# Substitutions in a minibinder against YjbR

The starting design is an 89-residue minibinder modelled against the YjbR protein from Actinomycetes.

Target sequence: MSSPADVPPEILDRLRPIVGQLPETYEEPAWIGVRWRIRARTVAHVYTPDVQRFPVYAQHVIDDAEPIVMTFRVPVEDLLGLTVAGFPYFRAPWGDNVAAAVLGAHTDWTEIVELLTDSYRELAPKFLAARLAPPGPAAGQPHHVSRRTPGVID

Starting design: NDDDDGGGDSEEENREVDIALKGLNLALRLFQRRFAKHGSVDIEKLENAIQMFLDAAEKYKKNKKFLAEPRDTRKAFASFWSKVMRAQQ

A model of the two together, with the target as the first chain:
């Protein structure tokens, strides 16, 4: 019974424009839930885990018997940041470079766009990743420095 | 007196530094977004992140990659901490 029907339609409606429009990604049913892939690599996988069978989700789920979880590949440095920041993010139990997010009404979808776009940049061939908009001026190449300070927070 | 000869920077240590700096800067960005959106942040998690940065700063105090960080992560955490603390007054 692994079908998209296990994921609420409103969650899929939010995810499809984000991940499904990335170059050469495709959506397919997984053993549970829905996943998006580029070549043979999974960019994101959304599903409703069995919390009773996998206690790791109970540690990160707040009063939700049927949590919606999305796992996604990240650079190893991003995994540290996500786990340090905490909810809704945690380390997925099956991989060294896999993060998880609990999705729901709390979800900051702009943040999800940023994270999934960065995940795609890590997984996709460089020529496809180059077709995305640049990540912004702060990323380690600021050095056309008219000053030596890249943009900082407000 | 020669504690800054730069010796000992290995590829493995440089990777550890990169992970720490990029990871903690991402965490800071997430805390800042939460604060901007909700007016609050989980103080205990923020304190933990700051302590992890201070631990990294002590561990990698002689590492050239750590010392060349183009953004001063220490100042960014300190500034954000002050902002959070003032908002709780």
């Amino acid at each position: 019974m692994s079908s998209p029907a296990d994921v609420p339609p409103e969650i899929l409606d939010r995810l499809r424009p984000i991940v499904g429009q990335l170059p050469e990604t495709y959506e397919e049913p997984a053993w549970i839930g829905v996943r998006w892939r580029i070549r043979a690599r999974t960019v994101a996988h959304v599903y409703t885990p069995d919390v009773q069978r996998f206690p790791v989700y109970a540690q990160h789920v707040i009063d939700d018997a049927e949590p919606i979880v999305m796992t996604f590949r990240v650079p190893v440095e991003d995994l540290l940041g996500l786990t340090v920041a905490g909810f809704p993010y945690f380390r997925a139990p099956w991989g060294d470079n896999v993060a998880a997010a609990v999705l729901g009404a709390h979800t900051d979808w702009t943040e999800i766009v940023e994270l999934l776009t960065d995940s795609y940049r890590e997984l996709a061939p460089k020529f496809l990743a180059a077709r995305l908009a640049p990540p912004g001026p702060a990323a380690g190449q600021p050095h056309h420095v008219s000053r030596r300070t890249p943009g900082v927070i407000d | 007196n020669d504690d800054d000869d730069g010796g000992g920077d290995s590829e493995e240590e440089n990777r550890e530094v990169d992970i720490a700096l990029k990871g903690l800067n991402l965490a800071l960005r997430l805390f800042q977004r939460r604060f901007a959106k909700h007016g609050s942040v989980d103080i205990e998690k923020l304190e933990n992140a700051i302590q992890m940065f201070l631990d990294a700063a002590e561990k990698y105090k002689k590492n050239k990659k750590f010392l060349a960080e183009p953004r001063d992560t220490r100042k960014a955490f300190a500034s954000f901490w002050s902002k959070v603390m003032r908002a709780q007054q």

The binder lays helix 1 along the target's helical stretch from Val76 to Ala85. Its Ile19, Lys22, Leu26, Ala27, Leu30 and Phe31 line this face, and its Arg33 forms salt bridges with the target's Glu111 and Glu114. From helix 2, Lys45 and Met52 reach the target's Gly86 and Val84, respectively.

All structures and outcomes here are computed, and none has been confirmed by experiment. Each variant is built on and compared with the incumbent, the best design so far. Substitutions always refer to the binder.

## A20V + G23Y

In helix 1, Ala20 grazes the target's Leu80, and Gly23 lightly touches its Glu77, Leu80 and Gly81. Next to the incumbent, this variant is predicted to bind far worse. No reliable pose emerges. A tyrosine ring may not fit where glycine lay so close to the target, though Val20 could contribute.

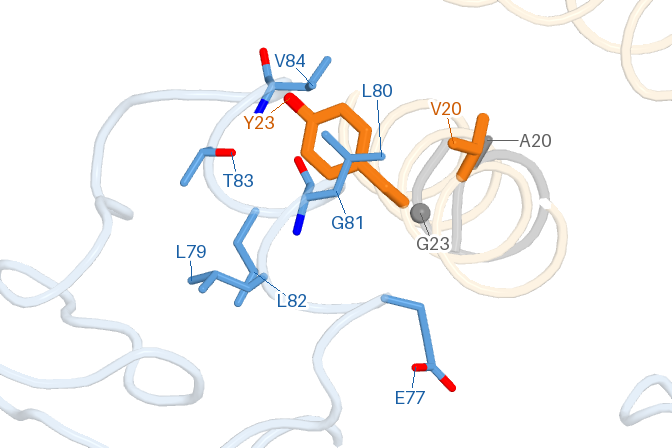
G23Y + A20V overlaid on the earlier pose near Glu77, Leu80 and Gly81, with old side chains gray, new ones orange and target residues blue. Dashes in these pictures mark polar contacts in a single prediction; some don't hold up in repeat predictions, and the text doesn't count them.

## L26T + A27Q + R33K

Leu26 rests on the target's Asp78 and Gly81, Ala27 on Gly81 and Val84, and Arg33 pairs with Glu111 and Glu114. In this variant, the binder's predicted hold is far weaker, and its placement is uncertain. Lost hydrophobic surface, crowding by glutamine and lysine's shorter reach are all plausible causes.

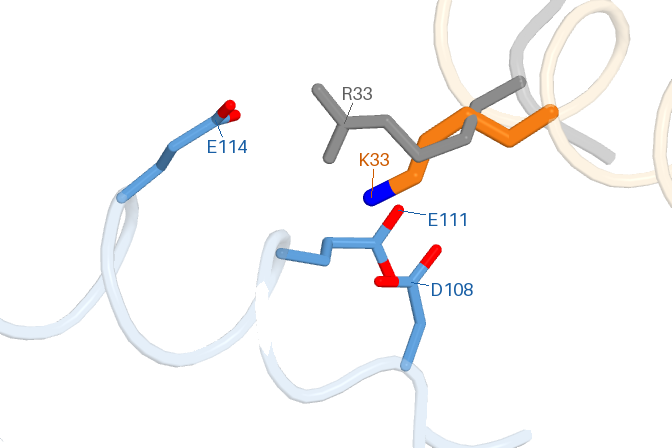
R33K overlaid on the earlier pose beside the target's Asp108, Glu111 and Glu114.

## D18I + R34K + K45I

Asp18 sits near the target's like-charged Glu77, Arg34 brushes Phe87, Pro88 and Tyr89, and Lys45 leans on Gly86. The computed effect on binding is strongly unfavorable.

The pose shifts. Ile18 has no lasting contact, Ile45 only skims Val84 and Ala85, Lys34 hydrogen-bonds to the backbone of Ala85 and Phe87, and the binder's Leu30 gains Tyr89. These new contacts apparently cannot make up for the altered fit.

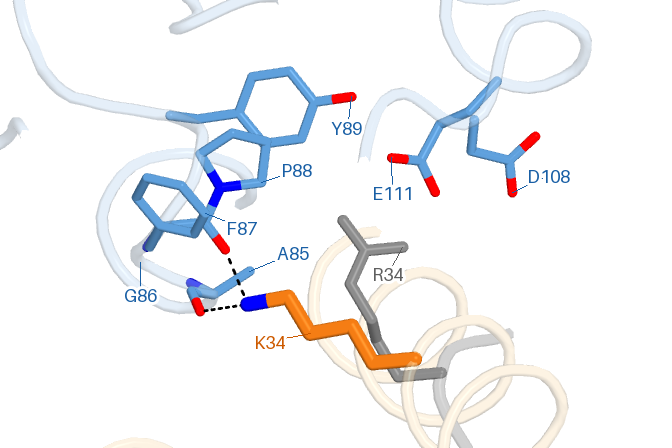
R34K beside the target's Ala85, Phe87, Pro88 and Tyr89.

## D18R + G23Q + A27H

Asp18 lies near the target's Glu77, while Gly23 and Ala27 flank its Gly81. Compared with the incumbent, this variant is expected to bind far less well. It finds no dependable pose. Arginine could complement Glu77, but glutamine and histidine probably hold the helices apart.

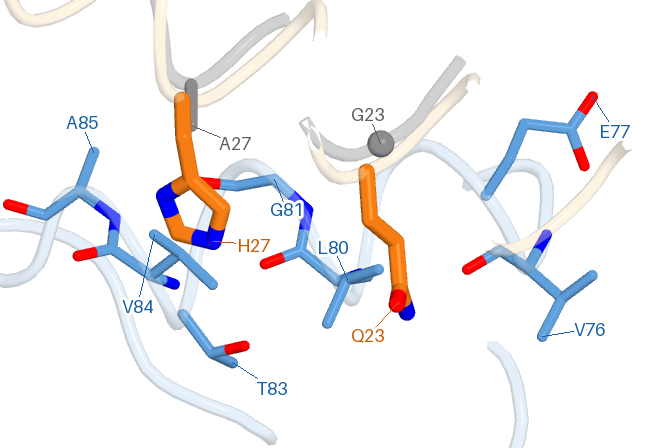
A27H + G23Q overlaid on the earlier pose near the target's Leu80, Gly81 and Val84.

## G23A + P70Y

Gly23 just reaches the target's Glu77, Leu80 and Gly81, while Pro70, in helix 3, has no steady contact. The binder's modelled hold is essentially unchanged, so the incumbent stays.

Ala23 now packs against Leu80, suggesting room for a methyl group, and Tyr70 stays off the interface. The binder's Asp18 no longer sits near Glu77, and Lys45 loses its packing on Gly86.

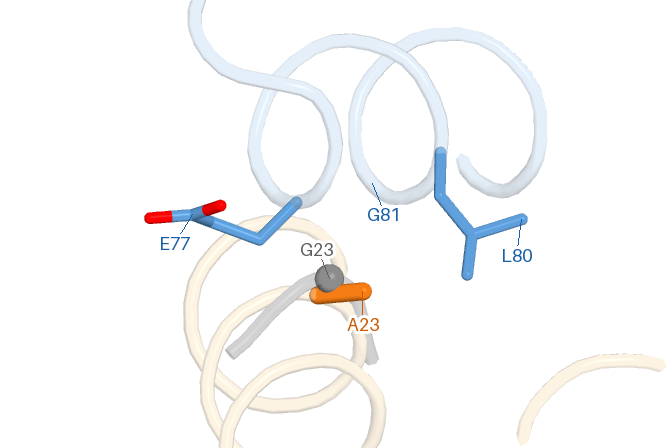
G23A beside the target's Glu77, Leu80 and Gly81.

## A20L + A27L + R33Q

Ala20 skims the target's Leu80, Ala27 fits against Gly81 and Val84, and Arg33 bridges to Glu111 and Glu114. The predicted effect is very unfavorable for binding, with no trustworthy pose. The leucines may overfill tight spaces, and neutral glutamine cannot form salt bridges.

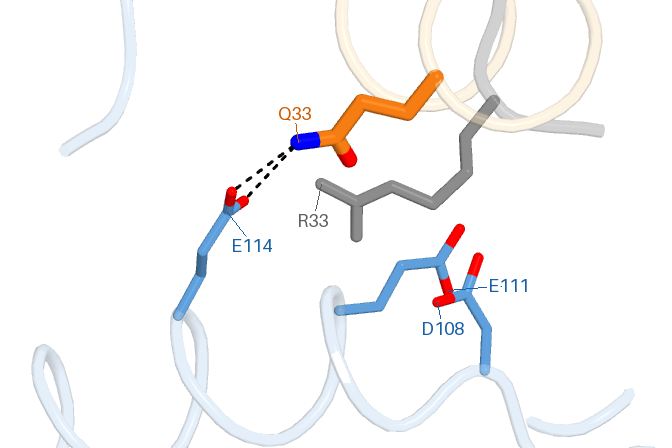
R33Q beside the target's Asp108, Glu111 and Glu114.

## G23A + K75M

Gly23 lies lightly against the target's Leu80 and its neighbors, and Lys75, in helix 3, makes no regular contact. Next to the incumbent, this variant is predicted to bind much worse.

Ala23 again packs on Leu80, joined by the binder's Met52, while Met75 stays clear. These contacts do not explain the loss. Since G23A was tolerated alongside P70Y, suspicion falls on K75M or the combination.

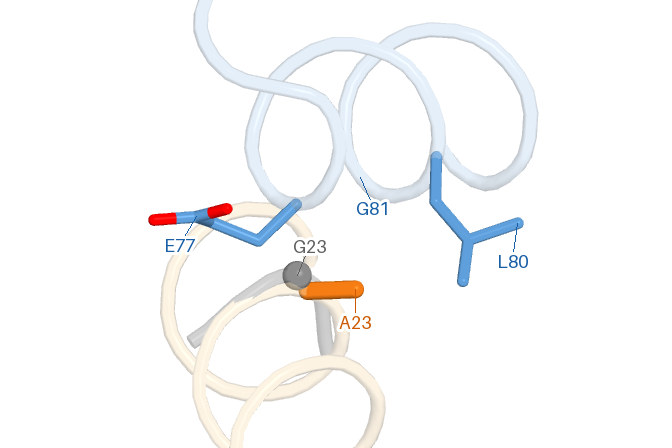
G23A with the target's Glu77, Leu80 and Gly81.

## G23L + Q32W

Both positions are in helix 1, where Gly23 faces the target's Leu80 and Gly81 and Gln32 has no stable partner. The binder's expected hold is far weaker, and no convincing complex forms. Tryptophan's role is unresolved, but leucine, like tyrosine and glutamine, may be too large for position 23.

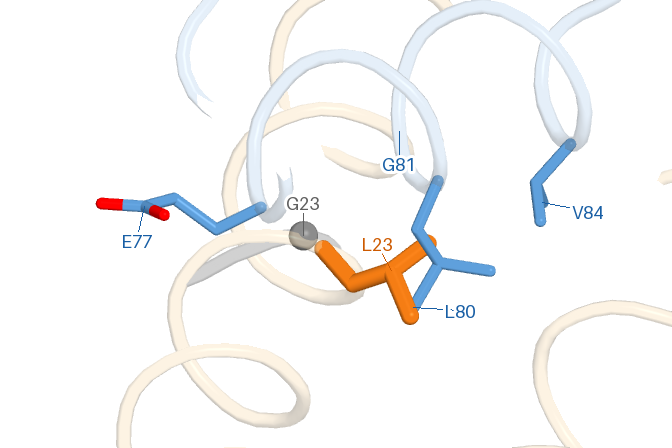
G23L overlaid on the earlier pose near the target's Glu77, Leu80, Gly81 and Val84.

## A27M + P70M

Ala27 nestles against the target's Gly81 and Val84, while Pro70 is off the interface. The computed effect is strongly unfavorable for binding, leaving the pose undetermined. Only position 27 touched the target, so crowding there is the likelier cause: a glycine on the opposing helix allows a close approach that suits small side chains.

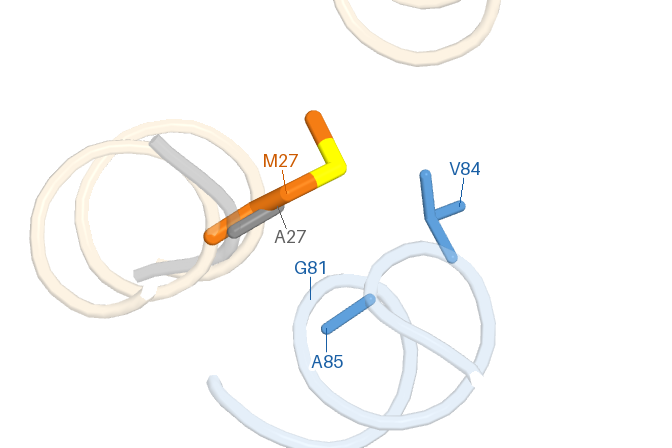
A27M beside the target's Gly81, Val84 and Ala85.

## G23A + N25E + A56L

Gly23 grazes the target around Leu80, and neither Asn25 in helix 1 nor Ala56 in helix 2 makes steady contact. This variant is predicted to bind better and becomes the incumbent, carrying all three substitutions forward.

Ala23 packs on Leu80, and the binder's Leu26 gains Leu82. Asp18's proximity to Glu77 and Lys45's packing on Gly86 both disappear. Glu25 and Leu56 do not engage the target, but may help seat the helices. G23A brought no gain in its earlier pairings, so the credit belongs to the set.

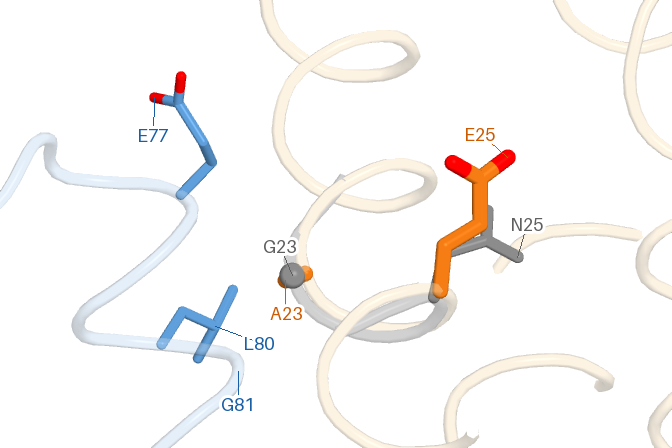
G23A + N25E, with the target's Glu77, Leu80 and Gly81.

## K22A + R33E + M52I

Lys22 rests on the target's Glu77, Arg33 pairs with Glu111 and Glu114, and Met52 now touches Leu80. The binder's modelled hold is much weaker, with no settled pose. Glu33 would face acidic partners, making repulsion a likely factor, though the other substitutions also disturb contacts.

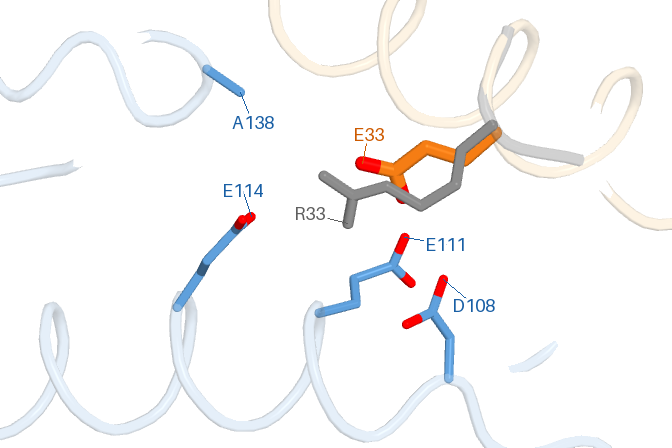
R33E overlaid on the earlier pose near the target's Asp108, Glu111 and Glu114.

## V17I + K62G

Neither Val17 in helix 1 nor Lys62 in a loop touches the target consistently. The predicted effect is about neutral for binding, and the pair is not kept. Ile17 and Gly62 also stay off the interface, which probably explains the tolerance.

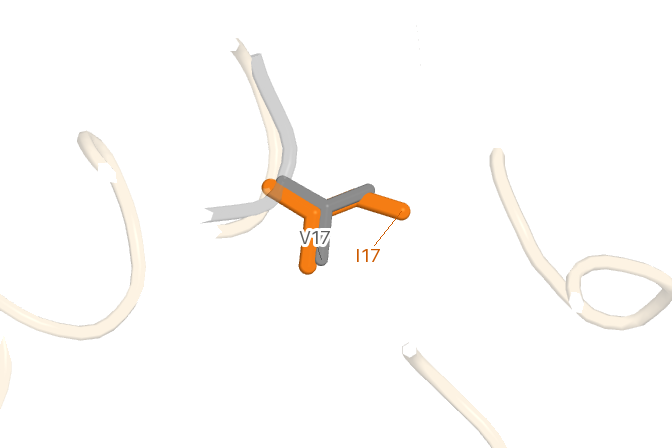
V17I, with the old binder overlaid on the new pose and no target residue near enough to draw.

## R29M + L30G + R33F

Arg29 has no lasting contact, Leu30 sits among the target's Leu82, Ala85, Tyr89 and Glu111, and Arg33 bridges to Glu111 and Glu114. Next to the incumbent, this variant is expected to bind far worse and cannot be placed reliably. Glycine removes a hydrophobic side chain and tends to loosen helices, while phenylalanine removes the positive charge. Either could be costly.

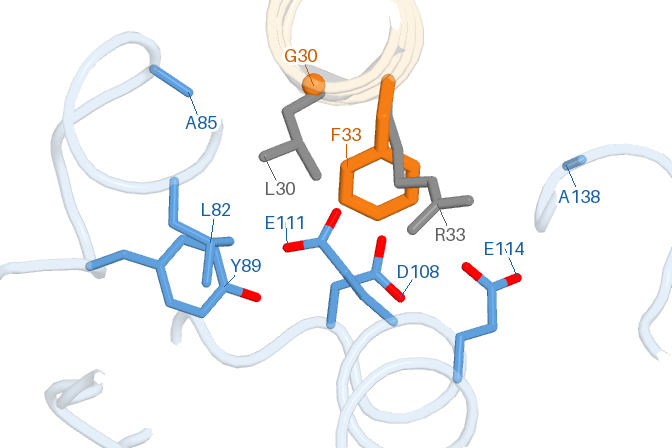
L30G + R33F overlaid on the earlier pose near the target's Leu82, Ala85, Tyr89, Glu111 and Glu114.

## R29Q + L30D

Arg29 is free of steady contacts, whereas Leu30 fills the target's patch at Leu82, Ala85, Tyr89 and Glu111. The binder's predicted hold is far weaker, and no credible pose results. Arg33 is retained here, which points toward position 30, where aspartate would put a negative charge among nonpolar groups and beside Glu111. R29Q is not ruled out.

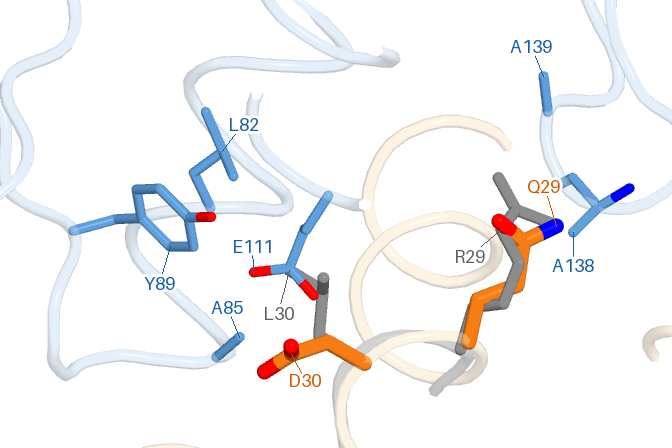
L30D + R29Q overlaid on the earlier pose near the target's Leu82, Ala85, Tyr89 and Glu111.

## A23S + L26I + L30A

Ala23 meets the target's Leu80, Leu26 covers Asp78, Gly81 and Leu82, and Leu30 reaches Ala85 and its neighbors. The computed effect on binding is very unfavorable, and the pose is unresolved. Serine adds polarity, isoleucine branches nearer the backbone, and alanine leaves a gap. Together these modest changes probably spoil a close fit.

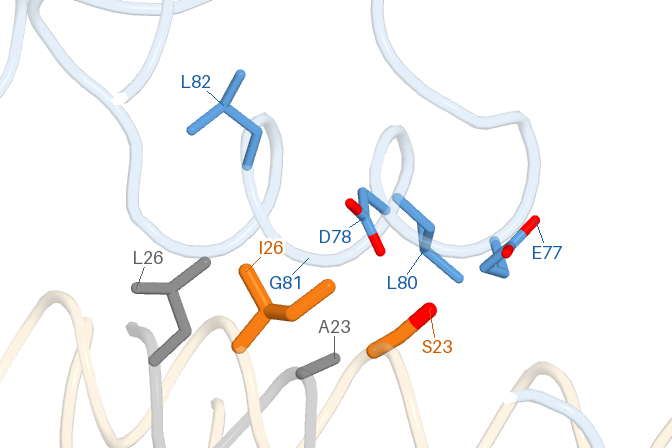
L26I + A23S beside the target's Asp78, Leu80, Gly81 and Leu82.

## E47R + P70Y

Glu47 in helix 2 and Pro70 in helix 3 both lack steady target contacts. This variant is predicted to bind better than the incumbent and replaces it, so both substitutions are kept.

Neither Arg47 nor Tyr70 engages the target, so contacts do not account for the gain. Replacing proline might steady helix 3, and the charge reversal might suit an acidic target surface. P70Y gave no gain alongside G23A earlier, but neither substitution is tested alone.

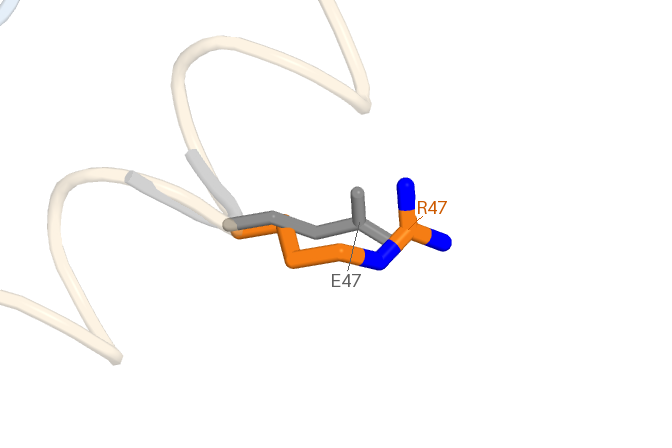
E47R, with no target residue close enough to be drawn.

## I19R + L26Y

Ile19 lies on the target's Val76 and Glu77, and Leu26 on Asp78, Gly81 and Leu82. The binder's expected hold is much weaker, with no well-defined pose. Arginine may sacrifice nonpolar packing on Val76, and tyrosine may be too bulky against Gly81.

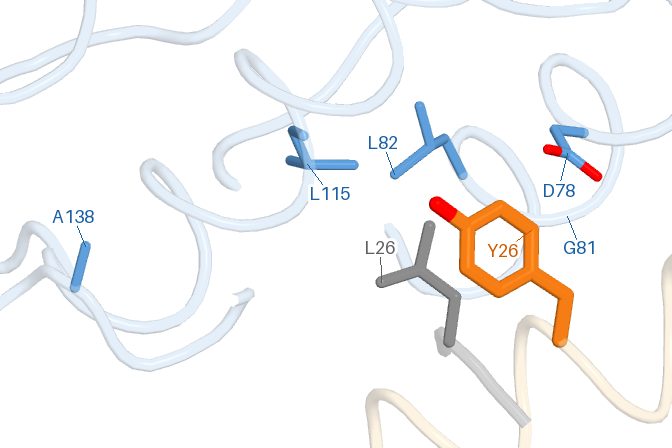
L26Y beside the target's Asp78, Gly81 and Leu82.

## D18S + K45L

Asp18 now has no steady contact, and Lys45 only brushes the target's Val84, Ala85 and Gly86. The predicted effect is roughly neutral for binding, so the incumbent stands.

Ser18 stays clear and Leu45 keeps the same light touch, suggesting that both positions are peripheral. The binder's Arg34 gains packing and a backbone hydrogen bond with Ala85, without evident benefit.

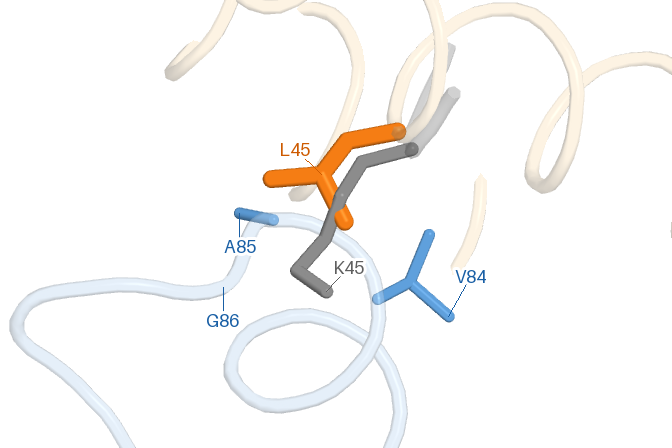
K45L beside the target's Val84, Ala85 and Gly86.

## What this target wants

The best design carries G23A + N25E + E47R + A56L + P70Y. It has a confidently modelled interface and is predicted to bind far better than the start.

Final design: NDDDDGGGDSEEENREVDIALKALELALRLFQRRFAKHGSVDIEKLRNAIQMFLDLAEKYKKNKKFLAEYRDTRKAFASFWSKVMRAQQ

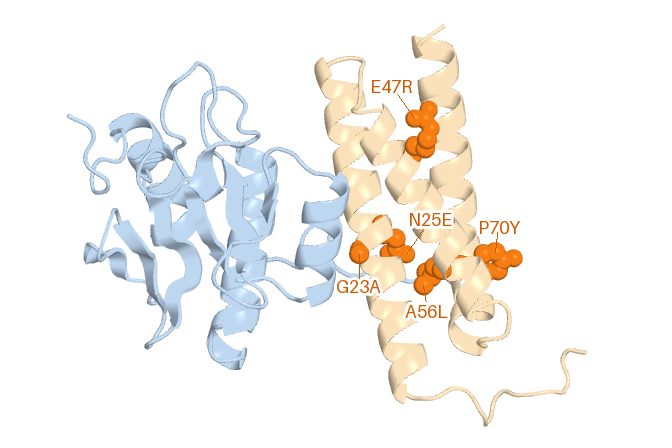
The final complex, with the target pale blue, the binder pale orange and side chains that differ from the start as orange spheres.

The predictions favor a closely fitted binder helix with small residues at its center: Ala23 against the target's Leu80, and Ala27 against Gly81 and Val84. Around them they favor keeping hydrophobic side chains, with Ile19 on Val76 and Glu77, Leu26 on Asp78, Gly81 and Leu82, and Leu30 on Ala85, Tyr89 and Glu111. The binder's Phe31, never varied, covers Ala85, and its Met52 adds to the packing on Leu80. Positive side chains meet the acidic edges, Lys22 at Glu77 and Arg33 at Glu111 and Glu114.

The predictions disfavor anything larger than alanine at 23 or 27, reshaping Leu26, shrinking or charging Leu30, and replacing Arg33, even with lysine. These preferences are inferred from combined substitutions. Positions away from the interface also deserve attention, since both predicted gains include changes that make no steady contact with the target.